# Editing a minibinder against a Butyrivibrio cobalt transporter

A glycine, the one residue with no side chain, sits among the aromatic, aliphatic and polar side chains of a helical site on the target, a cobalt transporter from Butyrivibrio. The sequence used here may be a single domain of that protein.

Target sequence: MGHDHEHHHEHEHHHHDHEGGTPAEKLHALMNYMVTHNADHTHELEHLAEHVKESGNTEAYDLTMEAVRFYEQGNEVLKKALEKMDK

The starting design is a helical minibinder of 69 residues: SQQQEEKYKKELKKQLKIAEYLYNKLVKKGISDDVKELYKFIVKLAESADPETGVPIIMAMNLYLASLQ

Every verdict on binding derives from modelled interfaces, so both structures and outcomes are computed, not measured.

The glycine is the target's Gly74. The binder's third helix lies across it and also reaches target residues Phe70, Tyr71 and Val77, along with the stretch from Tyr33 to His41. The binder's second helix covers a mostly nonpolar patch around the target's Leu27, Leu30, Met31 and Met34. Each mutant is made from the incumbent, the best design so far, and is compared with it.

## The third helix against the target's Tyr33, Asn38 and Gly74

Tyr64→Arg in the binder is predicted to bind worse than the starting design. The tyrosine rests against the target's Tyr33 and Met34, an aromatic ring and a thioether that both make good partners for another ring. With arginine, the model finds no reliable placement. A flexible, charged side chain is probably a poor substitute on this surface, and tyrosine stays.

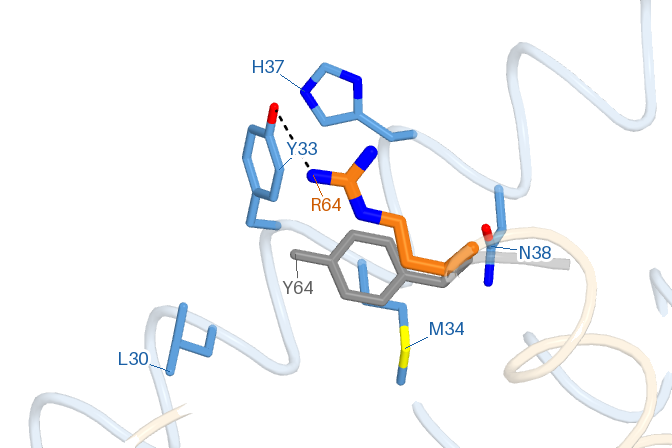
Tyr64→Arg near target residues Tyr33, Met34 and His37, with the old side chain in gray, the new one in orange and the target's residues in blue. Each close-up shows one of several predicted models, with close polar atoms joined by dashes; the text goes by what most predictions agree on, which may be fewer bonds.

With Tyr64→Glu, predicted binding is weaker. The ring that meets the target's Tyr33 and Met34 is again removed, and the mutant's position is too uncertain for new contacts to be read. Since both charges lose ground, the likely problem is trading an aromatic surface for a charged group of either sign. The starting design remains the incumbent.

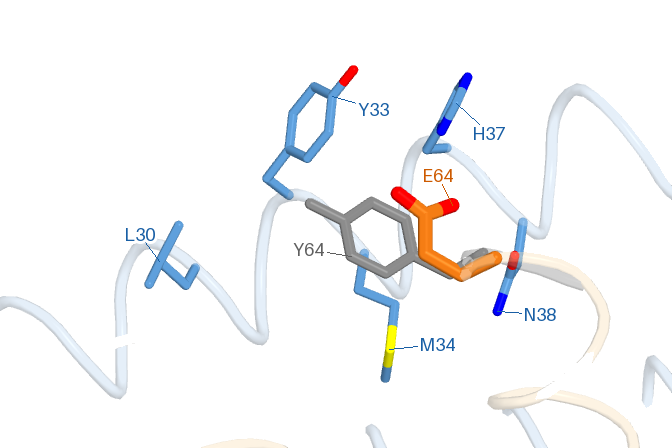
Tyr64→Glu, shown with the target's Leu30, Tyr33, Met34, His37 and Asn38.

The predicted effect of Leu63→Ala is strongly negative. The binder's leucine reaches Asn38, His41 and Tyr71 of the target, bridging helical segments that lie far apart in sequence. The alanine mutant has no dependable binding arrangement. A methyl group presumably cannot fill the space between those segments, and the edit is dropped.

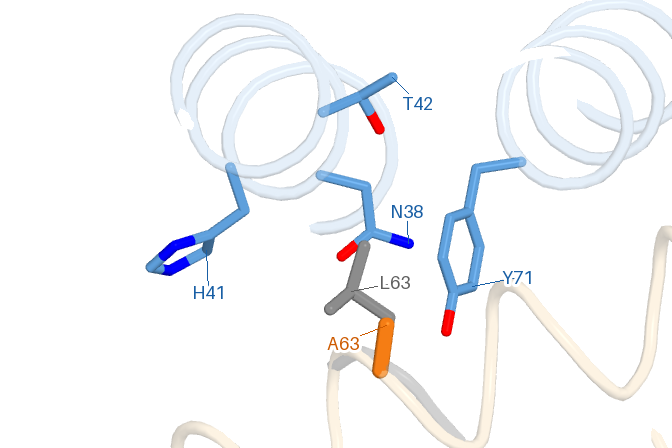
Leu63→Ala, laid onto the earlier design's pose, with target residues Asn38, His41, Thr42 and Tyr71.

Ala60→Glu comes out far behind in the prediction. The binder's alanine sits against the target's Gly74, and its backbone forms a hydrogen bond with the target's Asn38. A glycine lets a neighbouring helix approach closely, provided the facing residue is also small. Glutamate probably brings bulk and charge into that narrow gap, although the model cannot place this mutant with any certainty. Alanine is retained.

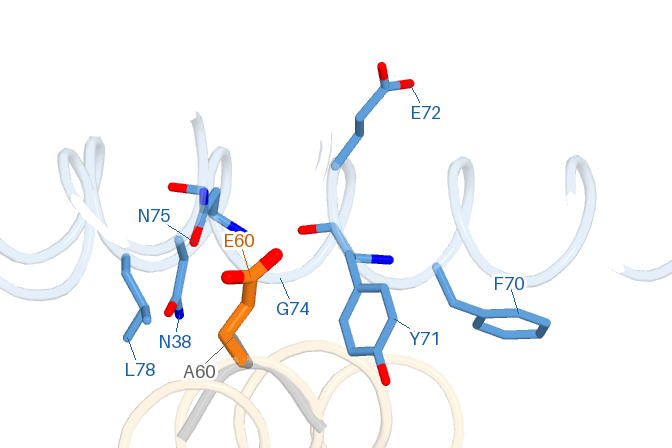
Ala60→Glu, superimposed on the earlier design's pose, among target residues including Asn38, Tyr71, Gly74 and Leu78.

## Around the target's Leu30, Gln73 and Met31

Val35→Ile is predicted to bind better, and this mutant becomes the incumbent. On the binder's second helix, valine only grazes the target's Leu30, and isoleucine does no more. The gain in contact appears elsewhere, as the binder's Tyr64 now also meets the target's His37. The extra carbon may adjust how the binder's helices sit together, but the local contacts do not explain the result.

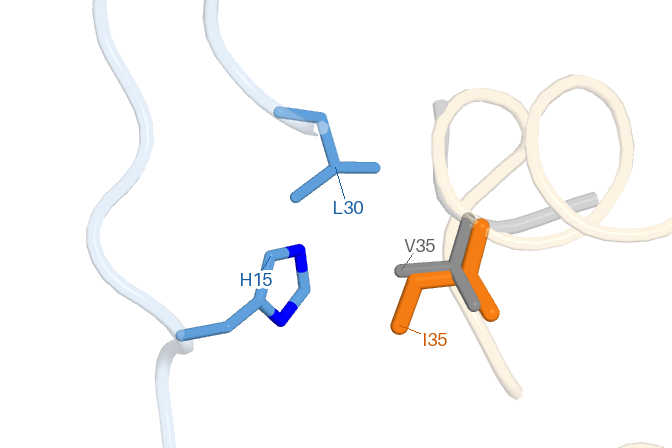
Val35→Ile, with the target's His15 and Leu30.

Pro56→Ile makes predicted binding weaker than that of the new incumbent. There the proline, early in the binder's third helix, lies against the target's Phe70 and Gln73. Isoleucine keeps these partners and adds Gly74, while the binder's Ser67 gains a hydrogen bond to the target's His37 and a contact with His41. The added contacts do not amount to a better design. Proline's compact ring and restricted backbone may suit the start of this helix, and it stays.

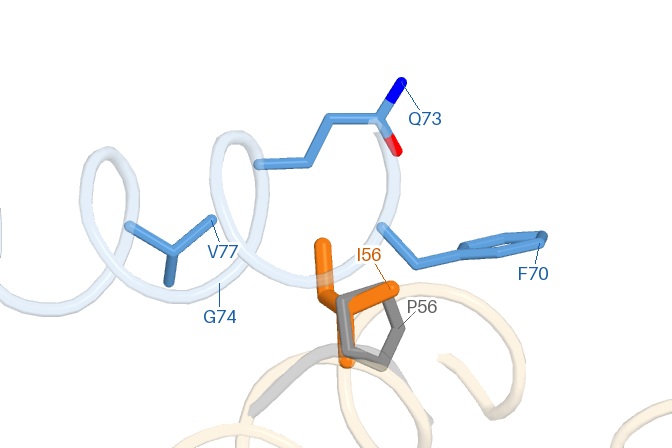
Pro56→Ile beside target residues Phe70, Gln73, Gly74 and Val77.

For Phe41→Trp, the predicted effect is negative. In the incumbent, this second-helix phenylalanine touches the target's Leu27 and Met31. The larger indole retains them and extends to the target's Ala81 and Met85, and the hydrogen bond from binder Ser67 to target His37 appears again. These contacts offer no clear reason for the loss, though the bigger ring may fit less comfortably. The edit is not kept.

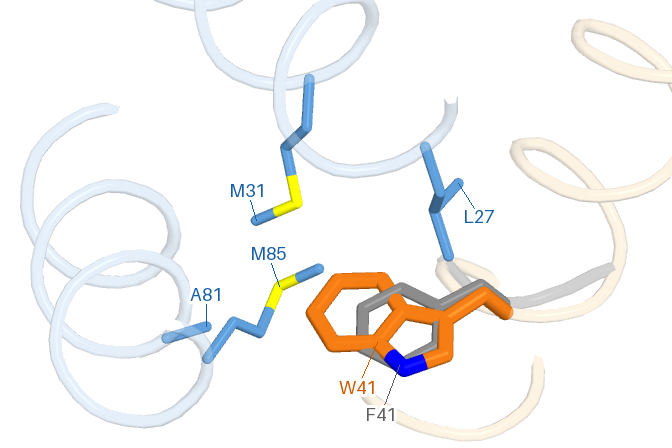
Phe41→Trp with the target's Leu27, Met31, Ala81 and Met85.

## Facing the target's Tyr33 and Val77

Tyr64→Phe comes out ahead in the prediction and is carried forward alongside Ile35. Phenylalanine meets the same target residues as the tyrosine it replaces: Tyr33, Met34 and His37. Only the hydroxyl is removed. Taken with the arginine and glutamate mutants, this suggests that the ring is the useful part, and that a polar group here costs more to strip of water than it returns.

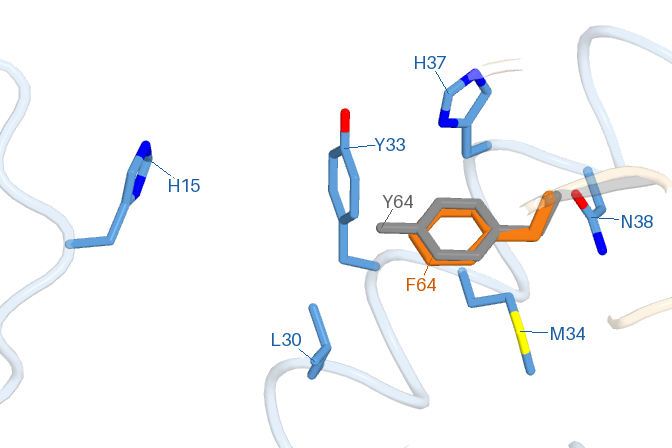
Tyr64→Phe amid target residues including Tyr33, Met34, His37 and Asn38.

The Thr53→Ile mutant is predicted to bind worse and is set aside. At the beginning of the binder's third helix, both threonine and isoleucine contact the target's Val77. A more hydrophobic residue might seem a natural match for valine, but it finds no new partner. Threonine's hydroxyl can stabilize the start of a helix or interact with water, and either role could matter here.

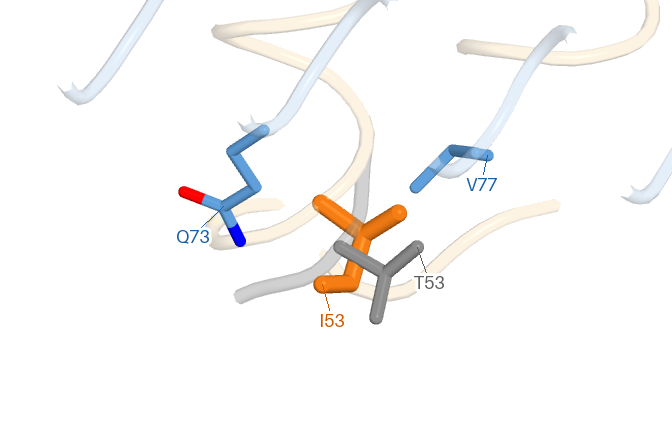
Thr53→Ile next to the target's Gln73 and Val77.

## Around the target's Phe70 and Tyr71

Predicted binding is much weaker with Met59→Ala. The binder's methionine, on the third helix, lies against the adjacent rings of the target's Phe70 and Tyr71. Alanine still touches Tyr71 but no longer reaches Phe70. A long side chain with a polarizable sulfur is well suited to aromatic faces, and shortening it probably leaves them poorly covered. Methionine remains.

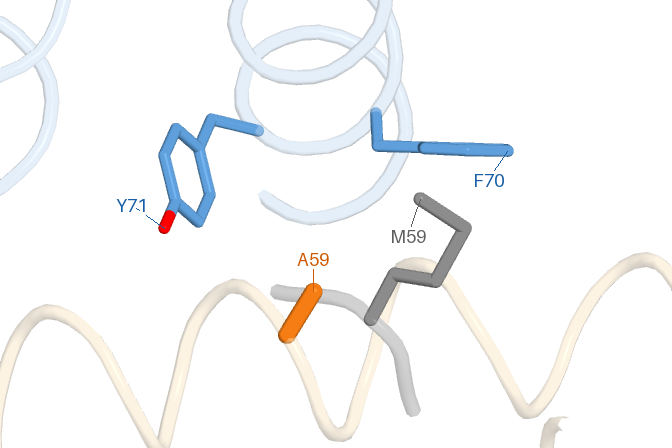
Met59→Ala with target residues Phe70 and Tyr71.

Leu63→Trp has a large negative predicted effect. Tryptophan keeps the leucine's contacts with the target's His41 and Tyr71 but loses Asn38. With alanine also far behind at this binder position, the space appears to call for a particular size and shape, which a broad, rigid indole does not supply. The incumbent is unchanged.

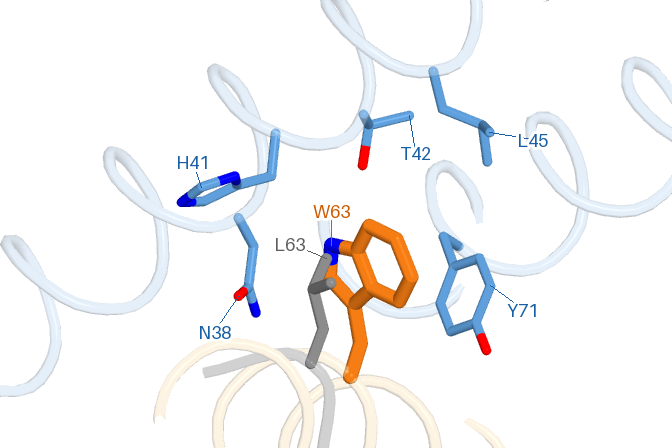
Leu63→Trp among the target's Asn38, His41, Thr42, Leu45 and Tyr71.

Met59→Ile is predicted to bind far worse, so methionine is kept. Isoleucine touches the target's Phe70 and Tyr71 just as methionine does, and the identity of the partners cannot account for the drop. Isoleucine is shorter, branches next to the backbone and lacks sulfur. Together with the alanine mutant, it suggests that methionine's reach and flexibility give a closer fit to the rings than hydrophobicity alone can.

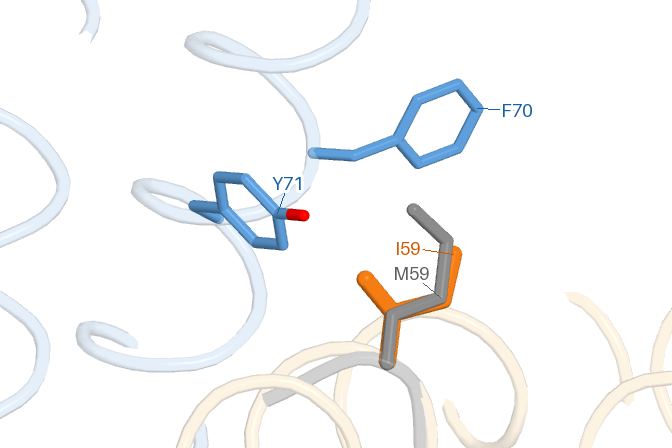
Met59→Ile beside the rings of the target's Phe70 and Tyr71.

## Along the target's Gly74 and Val77

Thr53→Val falls behind the incumbent in the prediction. Valine has nearly the shape of threonine, with a methyl in place of the hydroxyl, and it preserves the contact with the target's Val77. Extra bulk is therefore an unlikely explanation for the results at this binder position. Valine and isoleucine both lack the hydroxyl, which points to that group being useful, although no hydrogen bond from it to the target is seen. Threonine stays.

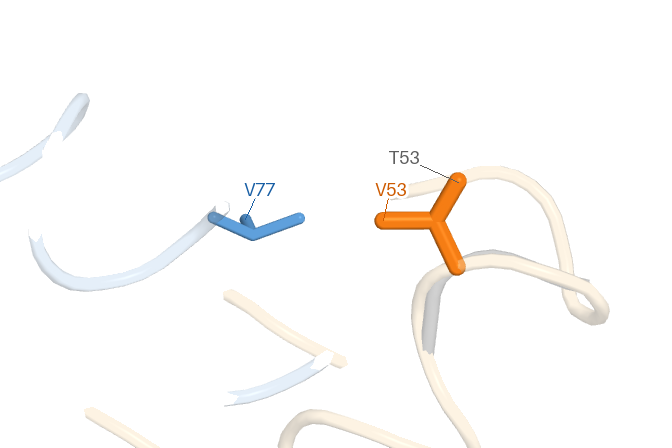
Thr53→Val with the target's Val77.

With Ala60→Leu, predicted binding is far weaker, and the edit is discarded. Alanine allows the binder's backbone to hydrogen-bond to the target's Asn38, close to Gly74, whereas the leucine mutant yields no trustworthy arrangement of the complex. Leucine is uncharged, yet like glutamate it brings a large loss. Size is the simplest shared explanation, as either side chain would be expected to hold the helices apart.

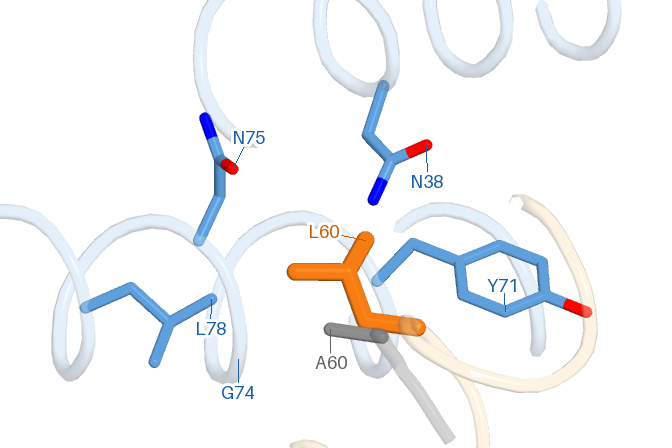
Ala60→Leu, overlaid on the earlier design's pose, with target residues Asn38, Tyr71, Gly74, Asn75 and Leu78.

## The first helix, behind the contact surface

The predicted effect of Glu11→Ile is positive, and the edit joins Ile35 and Phe64 in the incumbent. Neither glutamate nor isoleucine at this position in the binder's first helix makes a persistent contact with the target. Elsewhere, the binder's Met61 gains a contact with the target's Met34. A nonpolar residue may improve the binder's internal packing and so shift how the third helix is presented, but that link is only an inference.

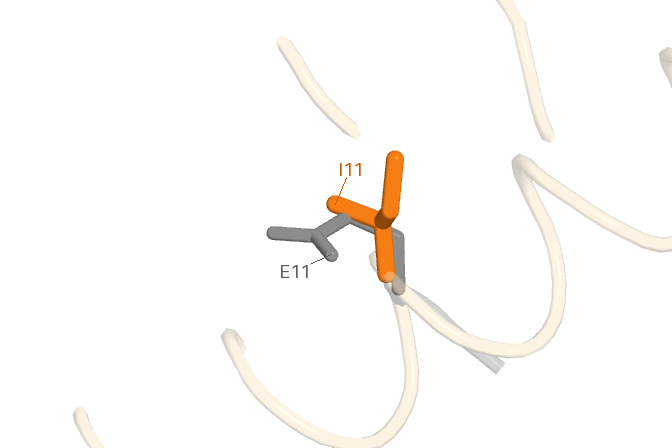
Glu11→Ile in the binder, with no target residue near enough to be drawn.

## Along the target's Leu27 to His41

Leu38→Phe is predicted to bind much worse. The leucine, on the binder's second helix, nestles against the target's Leu27, Leu30 and Met31. Phenylalanine keeps these and adds Met34, and a salt bridge forms between binder Asp34 and target Lys26. On the third helix, however, binder Met61 loses the target's Met34 and binder Phe64 loses the target's His37. The larger ring seems to gain local contact at the expense of the neighbouring helix's fit. Leucine is retained.

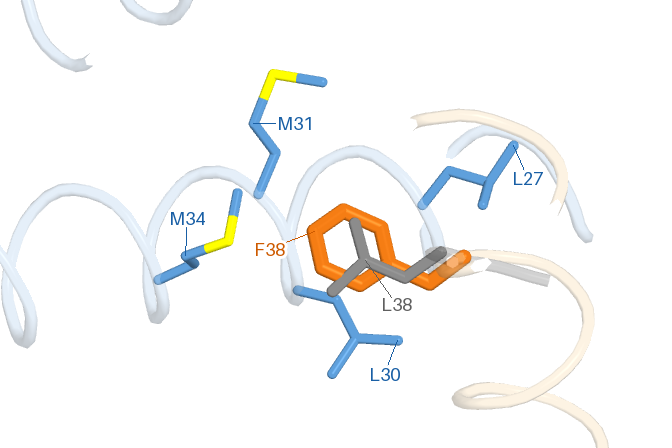
Leu38→Phe against target residues Leu27, Leu30, Met31 and Met34.

Leu63→Ile comes out far behind in the prediction and is not adopted. Isoleucine still meets the target's His41 and Tyr71 but, like tryptophan, misses Asn38. Contacts also disappear between binder Val55 and target Phe70, and between binder Met61 and target Met34. Leucine and isoleucine are isomers, so the position of the branch appears to matter, perhaps by determining how the whole third helix is seated.

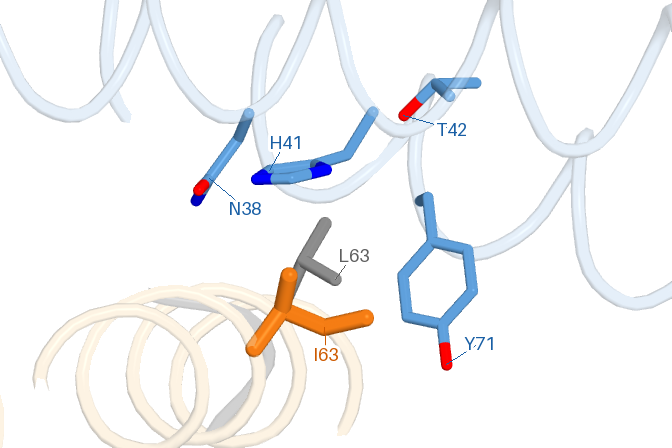
Leu63→Ile with the target's Asn38, His41, Thr42 and Tyr71.

## The whole interface

The best design overall carries Glu11→Ile + Val35→Ile + Tyr64→Phe. It is predicted to bind far better than the starting design, and its interface is modelled with confidence.

Final sequence: SQQQEEKYKKILKKQLKIAEYLYNKLVKKGISDDIKELYKFIVKLAESADPETGVPIIMAMNLFLASLQ

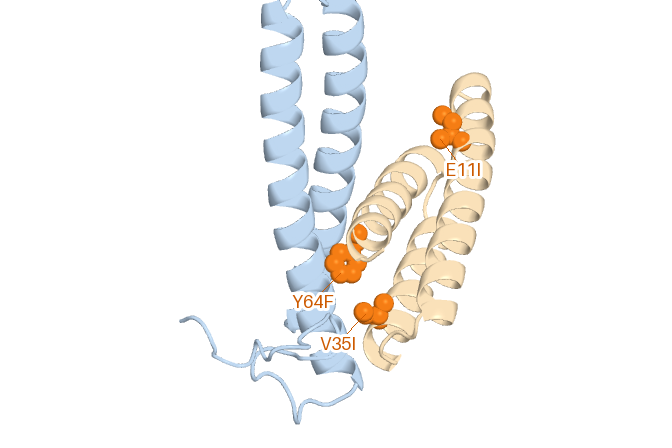
The whole final complex, with the target in pale blue, the binder in pale orange and the side chains that differ from the start as orange spheres.

The predictions favor a binder whose third helix fits closely against this target, with binder positions 59, 60 and 63 at the heart of the interface. They favor methionine at 59 across the target's Phe70 and Tyr71, a small alanine at 60 with its backbone bonded to the target's Asn38, and leucine at 63 between the target's Asn38, His41 and Tyr71. Every replacement tried at these positions brings a large predicted loss, even the seemingly conservative ones. At binder position 64, a plain aromatic ring is preferred against the target's Tyr33, Met34 and His37, while threonine at 53 and proline at 56 do better than the aliphatic alternatives tried.

On the binder's second helix, the predictions favor leucine at 38 and phenylalanine at 41 over larger side chains for the patch around the target's Leu27 and Met31. Isoleucine is favored at binder positions 11 and 35, probably for indirect reasons, since they have little or no contact with the target. The changes to avoid are charge at 64, bulk at 38, 41 or 60, altered shape at 59 or 63, and loss of the hydroxyl at 53. Touching more of the target is not enough, as several mutants add contacts and are still predicted to bind worse.